# Designing a nanobody against ArsD

A loop phenylalanine stands out at this site on ArsD, the arsenical resistance operon transcriptional repressor from Chloroflexota. The site also includes a helical stretch presenting valine, arginine and asparagine.

Target sequence: MNNNRSVRIFMMPQQSSCCGPAVGQTEEEIQSLKSTIEKETGCQVAVSNLFNGGDLTDYPQIVRILNSFGTGALPIIALDGGVVSMGTPTPEQAVLAIKEKINQT

Starting nanobody: QVQLVESGGGLVQAGGSLRLSCAASGSILSIAIMGWYRQAPGKQREVVATSLFSGTVLYADSVKGRFTISRDNDKNTVDLQMNNLKPEDTADYYCRALVLLSPDDADWYWGQGTQVTVSS

Predicted complex (target, then binder):
Amino acid sequence: MNNNRSVRIFMMPQQSSCCGPAVGQTEEEIQSLKSTIEKETGCQVAVSNLFNGGDLTDYPQIVRILNSFGTGALPIIALDGGVVSMGTPTPEQAVLAIKEKINQT
Amino acid sequence: QVQLVESGGGLVQAGGSLRLSCAASGSILSIAIMGWYRQAPGKQREVVATSLFSGTVLYADSVKGRFTISRDNDKNTVDLQMNNLKPEDTADYYCRALVLLSPDDADWYWGQGTQVTVSS
């Protein structure tokens, strides 16, 4: 059922900061999120890394969110192009958000 | 239509410095991302430094501490200050920007590139 649904995680890699909390996500965080979503929902999951230029041209809503709220909105999780989560969810929270969106029209 | 124009490349001795500049022009609503990429002979193009949104900056590990990106949203420019240059920094350097043309229309643009050569 969900194997034709597409999840995309927009992220940026973590950068060390001289003064303040680290910004961005580790590879381990993103891989854990991706693996858990794939396992628990059956959706196809792709990752868009903003440092490498990501696949943002098909997602103007994501660009507007990031332009307005900054990198604090990351990671952003979208299901079939619609945003279901912003900020730093646990993998379990991400799965719940995706499943709730799937159960809507 | 959007155009990105780079400047500042050239030949420099190892240990030296260069400052690259990129200016965006055209019908631009706003610029979400501006950054620098490079392509050395025989290698794939790689990201060097990116200025995201309202000022978050990211660097490739190979240039961190030596290169500094800065962005001027009023002028739609991004600069790359390159210090302590090494021969392995030799490459064509490209400006790239994600530009909002309208609220629902965003696209990536590339500059034509500027050559940096660092002699040993």

All structures and effects of substitution are inferred from computer predictions rather than measured. Each step alters the incumbent, the best binder so far.

## Step 1

Q: In CDR3, binder Leu100 rests against target Val63, and binder Pro103 hydrogen-bonds through its backbone to target Arg64. How do p.Leu100Pro and p.Pro103Arg affect binding?

A: Predicted binding is greatly impaired, and the starting design stays. No reliable complex emerges. Adding one proline and removing another may reshape the loop facing the target helix.

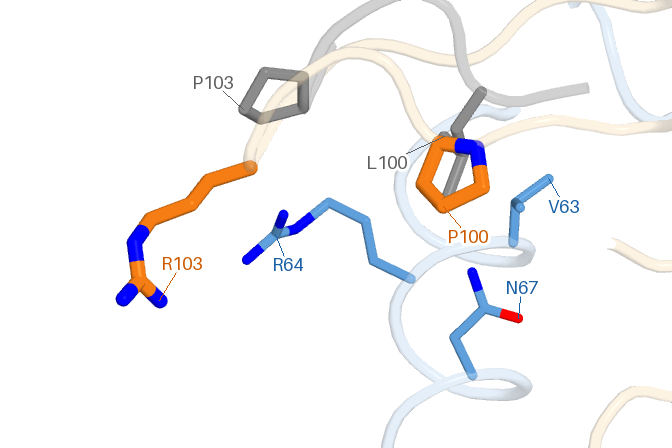
Substitutions p.Leu100Pro and p.Pro103Arg, with old side chains gray, new ones orange, and target Val63, Arg64 and Asn67 blue. These views use one predicted model apiece and draw its polar contacts as dashes; the text goes by what most predictions agree on, which may be fewer bonds.

## Step 2

Q: Binder Tyr59 in CDR2 grazes target Gln15 and Phe51, while binder Arg96 in CDR3 brushes target Asn52 and Gly53. Do p.Tyr59Arg and p.Arg96Ser make a gain-of-binding variant?

A: No, it loses much predicted binding and is discarded. Its placement is uncertain, and the faint original contacts do not explain the loss.

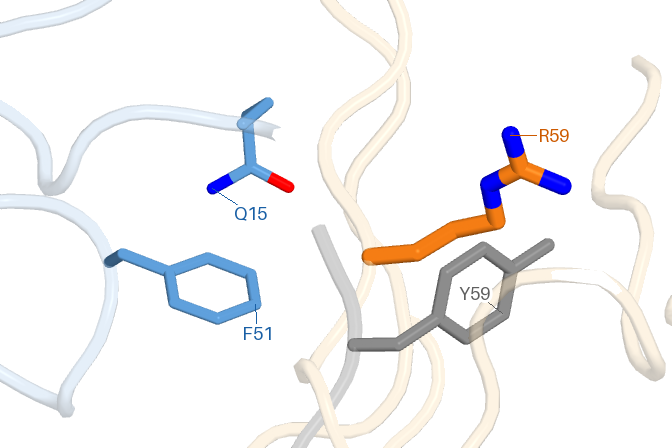
Substitution p.Tyr59Arg with target Gln15 and Phe51.

## Step 3

Q: Binder Ile31 in CDR1 just reaches target Asn67, and binder Leu52 in CDR2 nestles against target Met12, Leu50 and Thr71. Do p.Ile31Tyr and p.Leu52Asp give a stronger binder, a weaker one or no change?

A: A far weaker predicted binder, so the incumbent stays. The variant has no dependable orientation. Placing charged aspartate against methionine and leucine is plausibly costly, although the tyrosine may contribute.

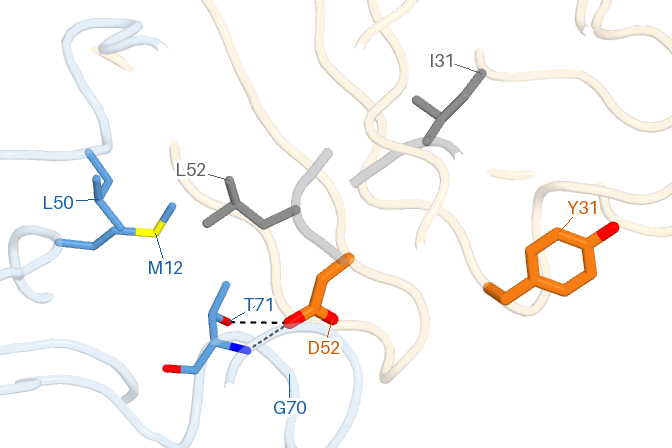
Substitutions p.Leu52Asp and p.Ile31Tyr with target Met12, Leu50, Gly70 and Thr71.

## Step 4

Q: Binder Ile33 in CDR1 skims target Leu56, and binder Leu98 in CDR3 lies against target Leu56 and Val63. What is the outcome of p.Ile33Leu with p.Leu98Lys?

A: Modelled binding is severely impaired, and neither is kept. The interface cannot be placed reliably. Lysine's charge probably suits this nonpolar patch poorly, though its effect is not isolated.

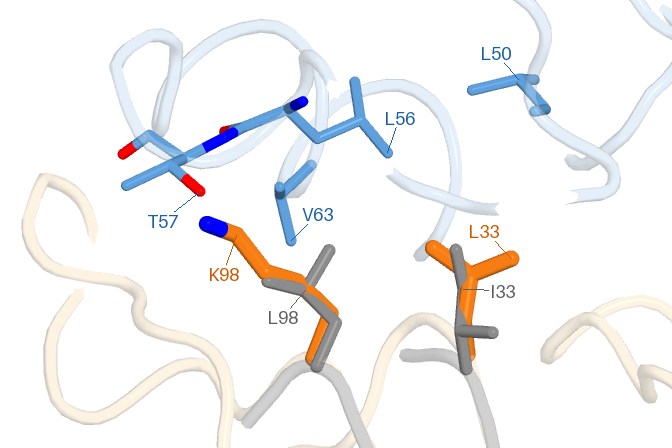
Substitutions p.Leu98Lys and p.Ile33Leu with target Leu50, Leu56, Thr57 and Val63.

## Step 5

Q: Binder Thr50 in CDR2 sits against target Phe51. Should p.Thr50Tyr be considered a gain-of-binding variant?

A: No, it loses predicted binding, and threonine stays. No trustworthy bound arrangement appears. Aromatic rings can stack, but tyrosine may be too bulky here.

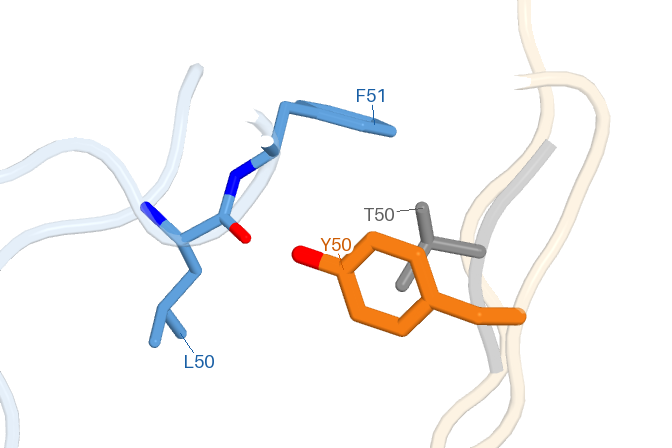
Substitution p.Thr50Tyr with target Leu50 and Phe51.

## Step 6

Q: In CDR2, binder Ser54 grazes target Gly70, and binder Leu58 spans target Met12, Pro13, Gln15 and Phe51. Is binding stronger, weaker or unchanged with p.Ser54Arg and p.Leu58Phe?

A: Predicted binding is about the same, so the incumbent stays. Arginine hydrogen-bonds to the target Ser68 backbone and lies along Ser68, Phe69 and Gly70. Phenylalanine retains only target Gln15 and Phe51, and binder Thr56 loses its packing against target Met12. Gains and losses may cancel.

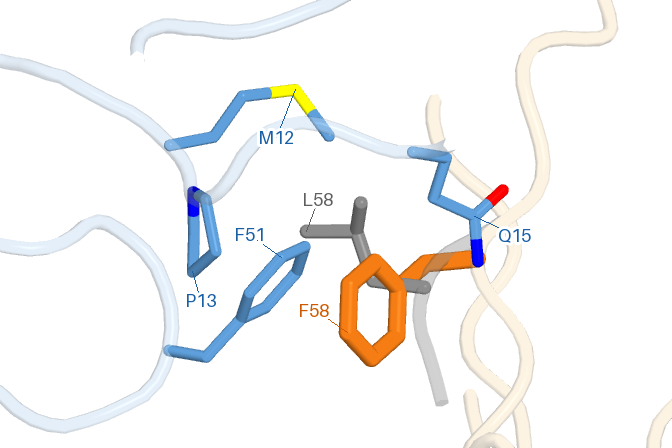
Substitution p.Leu58Phe with target Met12, Pro13, Gln15 and Phe51.

## Step 7

Q: Binder Ala32 in CDR1 scarcely reaches target Val63 and Asn67, and binder Ala106 in CDR3 brushes target Thr57 and Val63. How does binding respond to p.Ala32Ser and p.Ala106Val?

A: Predicted binding improves, and both enter the incumbent. Serine hydrogen-bonds to target Asn67, and valine fits against target Thr57, Pro60 and Val63, although binder Leu100 loosens from Val63. Either slightly larger side chain may help by closing a gap.

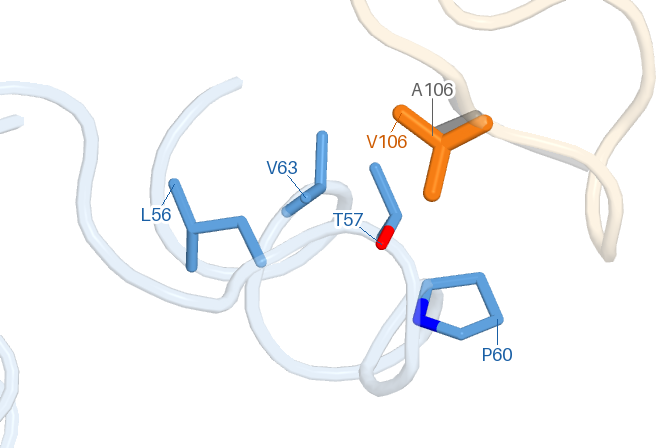
Substitution p.Ala106Val with target Leu56, Thr57, Pro60 and Val63.

## Step 8

Q: Binder Ser30 in CDR1, initially hydrogen-bonded to target Asn67, now only grazes it. Is p.Ser30Arg a gain-of-binding variant?

A: Yes, it gains predicted binding and becomes the incumbent. Arginine lies against target Asn67, while binder Phe53 exchanges target Leu50 for Val63. The longer side chain probably reaches the helix more easily.

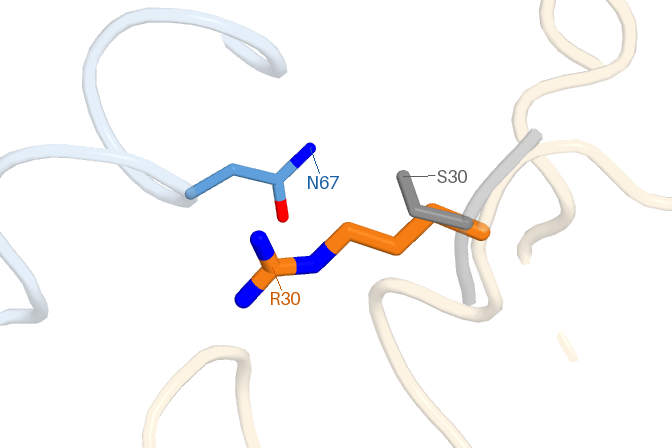
Substitution p.Ser30Arg with target Asn67.

## Step 9

Q: In CDR3, binder Arg96 lightly touches target Asn52 and Gly53, and binder Asp107 skims target Thr57. Where does p.Arg96Ser with p.Asp107Arg belong: stronger, weaker or no change?

A: Weaker in the prediction, so both are dropped. Serine has no consistent target partner, and the new arginine still only skims Thr57. Binder Leu52 loses target Met12 and Thr71, and binder Phe53 loses target Val63, suggesting that the nanobody shifts.

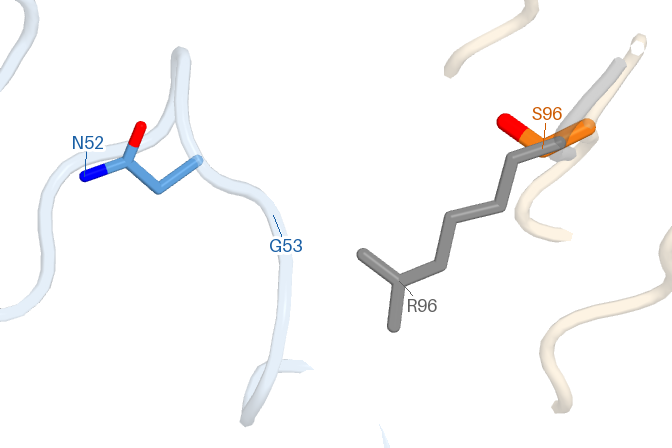
Substitution p.Arg96Ser with target Asn52 and Gly53.

## Step 10

Q: Binder Leu58 in CDR2 meets target Pro13, Gln15 and Phe51, while binder Val106 in CDR3 covers target Thr57, Pro60 and Val63. What do p.Leu58Phe and p.Val106Lys do to binding?

A: Computed binding is greatly impaired, and the incumbent stays. No convincing complex forms. Phenylalanine is tolerated in the step 6 pairing, so suspicion falls on lysine, long and charged against a largely nonpolar surface.

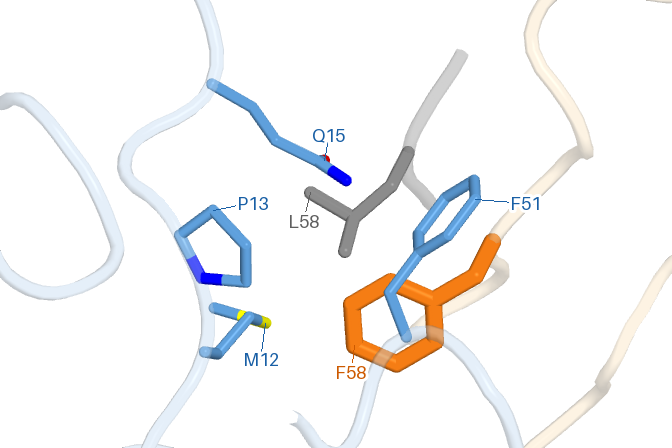
Substitution p.Leu58Phe with target Met12, Pro13, Gln15 and Phe51.

## Step 11

Q: In CDR2, binder Phe53 presses against target Val63, Leu66 and Asn67, and binder Leu58 against target Pro13, Gln15 and Phe51. Does p.Phe53Ser with p.Leu58Val gain binding?

A: No, predicted binding falls sharply, and neither is retained. Serine hydrogen-bonds to target Asn67, valine meets target Met12, Gln15 and Phe51, and binder Thr50 gains a hydrogen bond to the Phe51 backbone. Binder Leu52 and Thr56 lose packing against target Thr71 and Met12, respectively. The new bonds probably cannot replace the ring's hydrophobic contact, though valine may share responsibility.

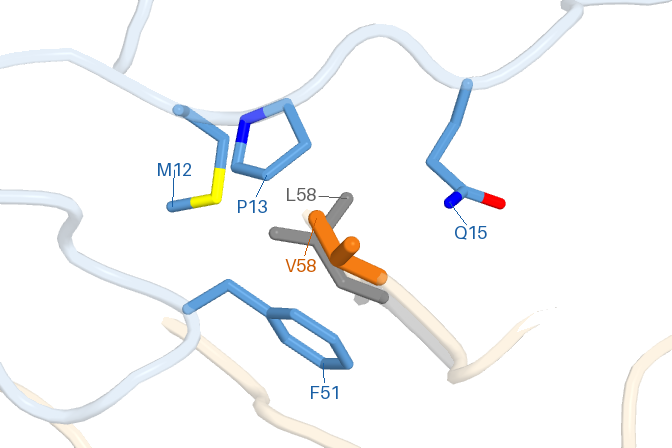
Substitution p.Leu58Val with target Met12, Pro13, Gln15 and Phe51.

## Step 12

Q: Binder Gly55 in CDR2 has no regular target partner, and binder Leu100 in CDR3 now grazes target Val63 and Asn67. Do p.Gly55Asp and p.Leu100Met leave binding stronger, weaker or unchanged?

A: Stronger, as modelled, and both join the incumbent. Aspartate sits against target Gly70 and Thr71, hydrogen-bonding to the threonine's backbone and side chain. Methionine lies along target Val63 and Arg64, and binder Arg30 gains a hydrogen bond to target Asn67. Together these appear to outweigh binder Leu52 losing target Thr71 and binder Val106 losing target Pro60.

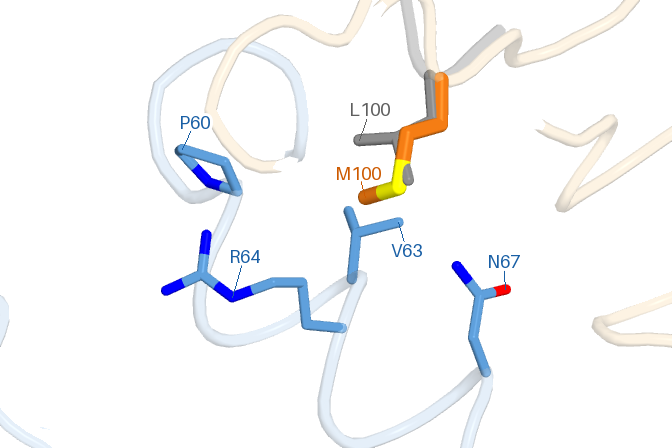
Substitution p.Leu100Met with target Pro60, Val63, Arg64 and Asn67.

## Step 13

Q: Binder Val57 in CDR2 just reaches target Gln15, and binder Asp107 in CDR3 brushes target Thr57. How would you characterise p.Val57Leu with p.Asp107Arg?

A: Predicted binding is essentially unchanged, so the incumbent stays. Both contacts remain faint. Binder Val106 trades target Thr57 for Pro60, and binder Arg30 loses its hydrogen bond to the target Asn67 backbone. The tolerated charge reversal suggests that p.Arg96Ser drives the loss in step 9.

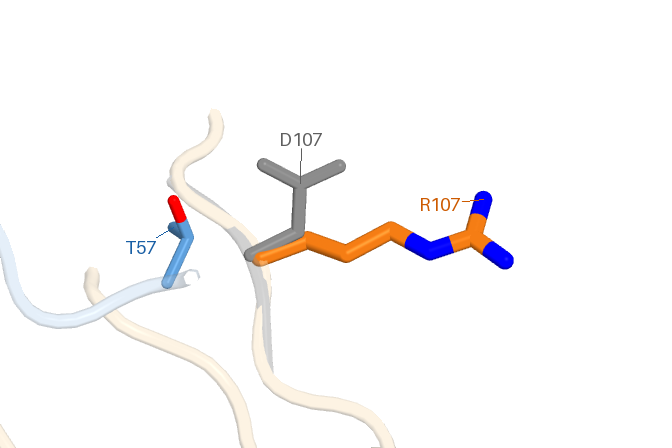
Substitution p.Asp107Arg with target Thr57.

## Step 14

Q: Binder Ile33 in CDR1 grazes target Leu56, and binder Asp104 in CDR3 forms a salt bridge with target Arg64. Should p.Ile33Arg with p.Asp104Arg count as a gain of binding?

A: No, the predicted loss is large, and both are rejected. Binder Arg33 hydrogen-bonds to the backbone of target Leu50 and Phe51, but the salt bridge disappears. Among other shifts, binder Thr50 loses target Phe51 and binder Leu52 loses target Met12. Repulsion from target Arg64 and crowding around binder Arg33 are both plausible.

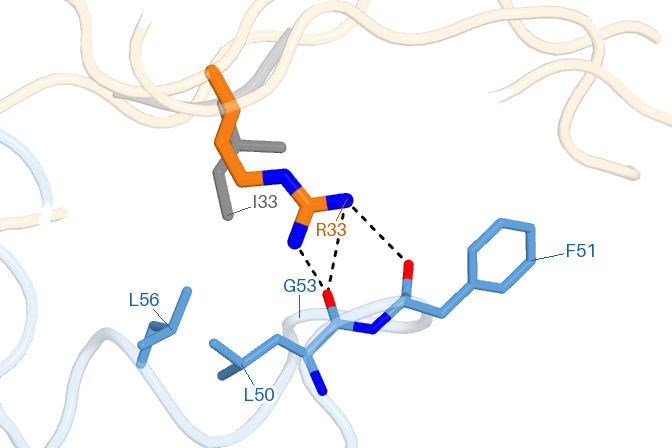
Substitution p.Ile33Arg with target Leu50, Phe51, Gly53 and Leu56.

## Step 15

Q: Binder Ser32 in CDR1 hydrogen-bonds to target Asn67, and binder Trp108 in CDR3 covers target Gly53 and Thr57. Which bin fits p.Ser32Ile with p.Trp108His: stronger, weaker or no change?

A: Far weaker by prediction, so the incumbent stays. Isoleucine meets target Val63 and Asn67 without the hydrogen bond, and histidine keeps only target Thr57. Other contacts rearrange, with binder Phe53 trading target Val63 for Thr71. Losing the hydroxyl, the broad ring or both could explain the drop.

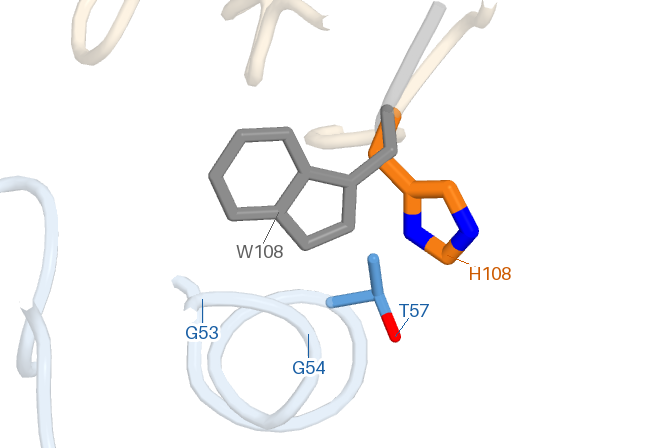
Substitution p.Trp108His with target Gly53, Gly54 and Thr57.

## Step 16

Q: Binder Leu98 in CDR3 bridges target Leu56 and Val63. What is the binding outcome of p.Leu98Ile?

A: Predicted binding is impaired, and leucine stays. Isoleucine keeps target Leu56 but loses Val63, although binder Val106 regains target Pro60. Both isomers are hydrophobic, so where the side chain branches probably matters.

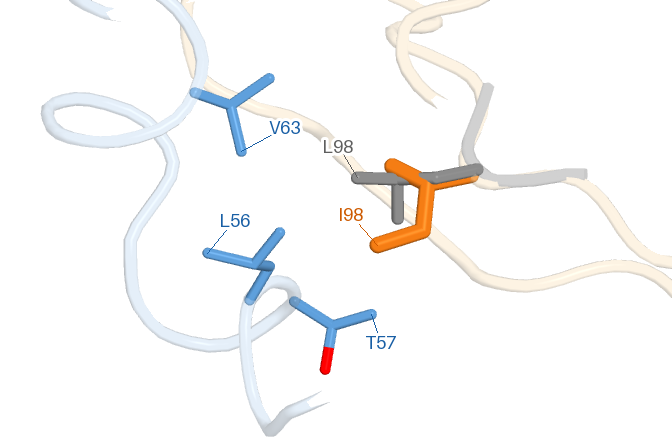
Substitution p.Leu98Ile with target Leu56, Thr57 and Val63.

## What the target wants

The overall best is the step 12 design, carrying p.Ser30Arg, p.Ala32Ser, p.Gly55Asp, p.Leu100Met and p.Ala106Val. Its predicted binding is far better than the starting nanobody's, and its interface is modelled with confidence.

Final sequence: QVQLVESGGGLVQAGGSLRLSCAASGSILRISIMGWYRQAPGKQREVVATSLFSDTVLYADSVKGRFTISRDNDKNTVDLQMNNLKPEDTADYYCRALVMLSPDDVDWYWGQGTQVTVSS

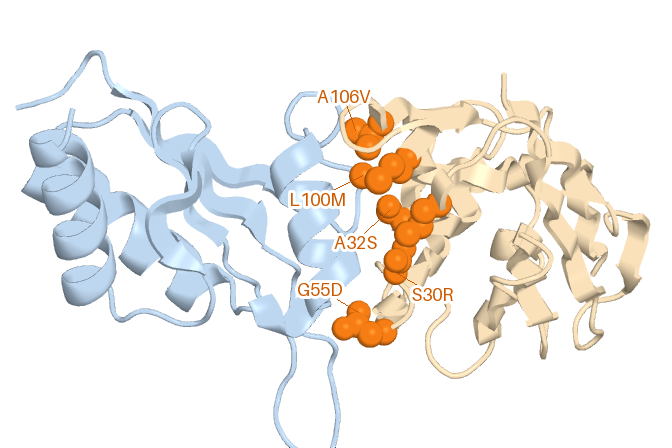
The final complex, with the target pale blue, the binder pale orange and side chains that differ from the start as orange spheres.

The predictions favor a closely fitted hydrophobic centre. Binder Leu52 meets target Met12 and Leu50, binder Thr50 and Leu58 meet target Phe51, and binder Phe53, Leu98, Met100 and Val106 gather around target Val63. Binder Trp108 lays a broad ring over target Gly53 and Thr57.

Around this centre, they favor matched polar partners: long Arg30 and small Ser32 on the binder for target Asn67, binder Asp55 for target Thr71, and acidic binder Asp104 for target Arg64. Of the retained substitutions, only p.Ser30Arg is tested alone.

They disfavor bulky tyrosine at binder position 50 and isoleucine at 98. Less directly, paired substitutions argue against charge at binder positions 52, 98 and 106, smaller side chains at 53 and 108, charge reversal at 104, moving the CDR3 proline and removing Arg96.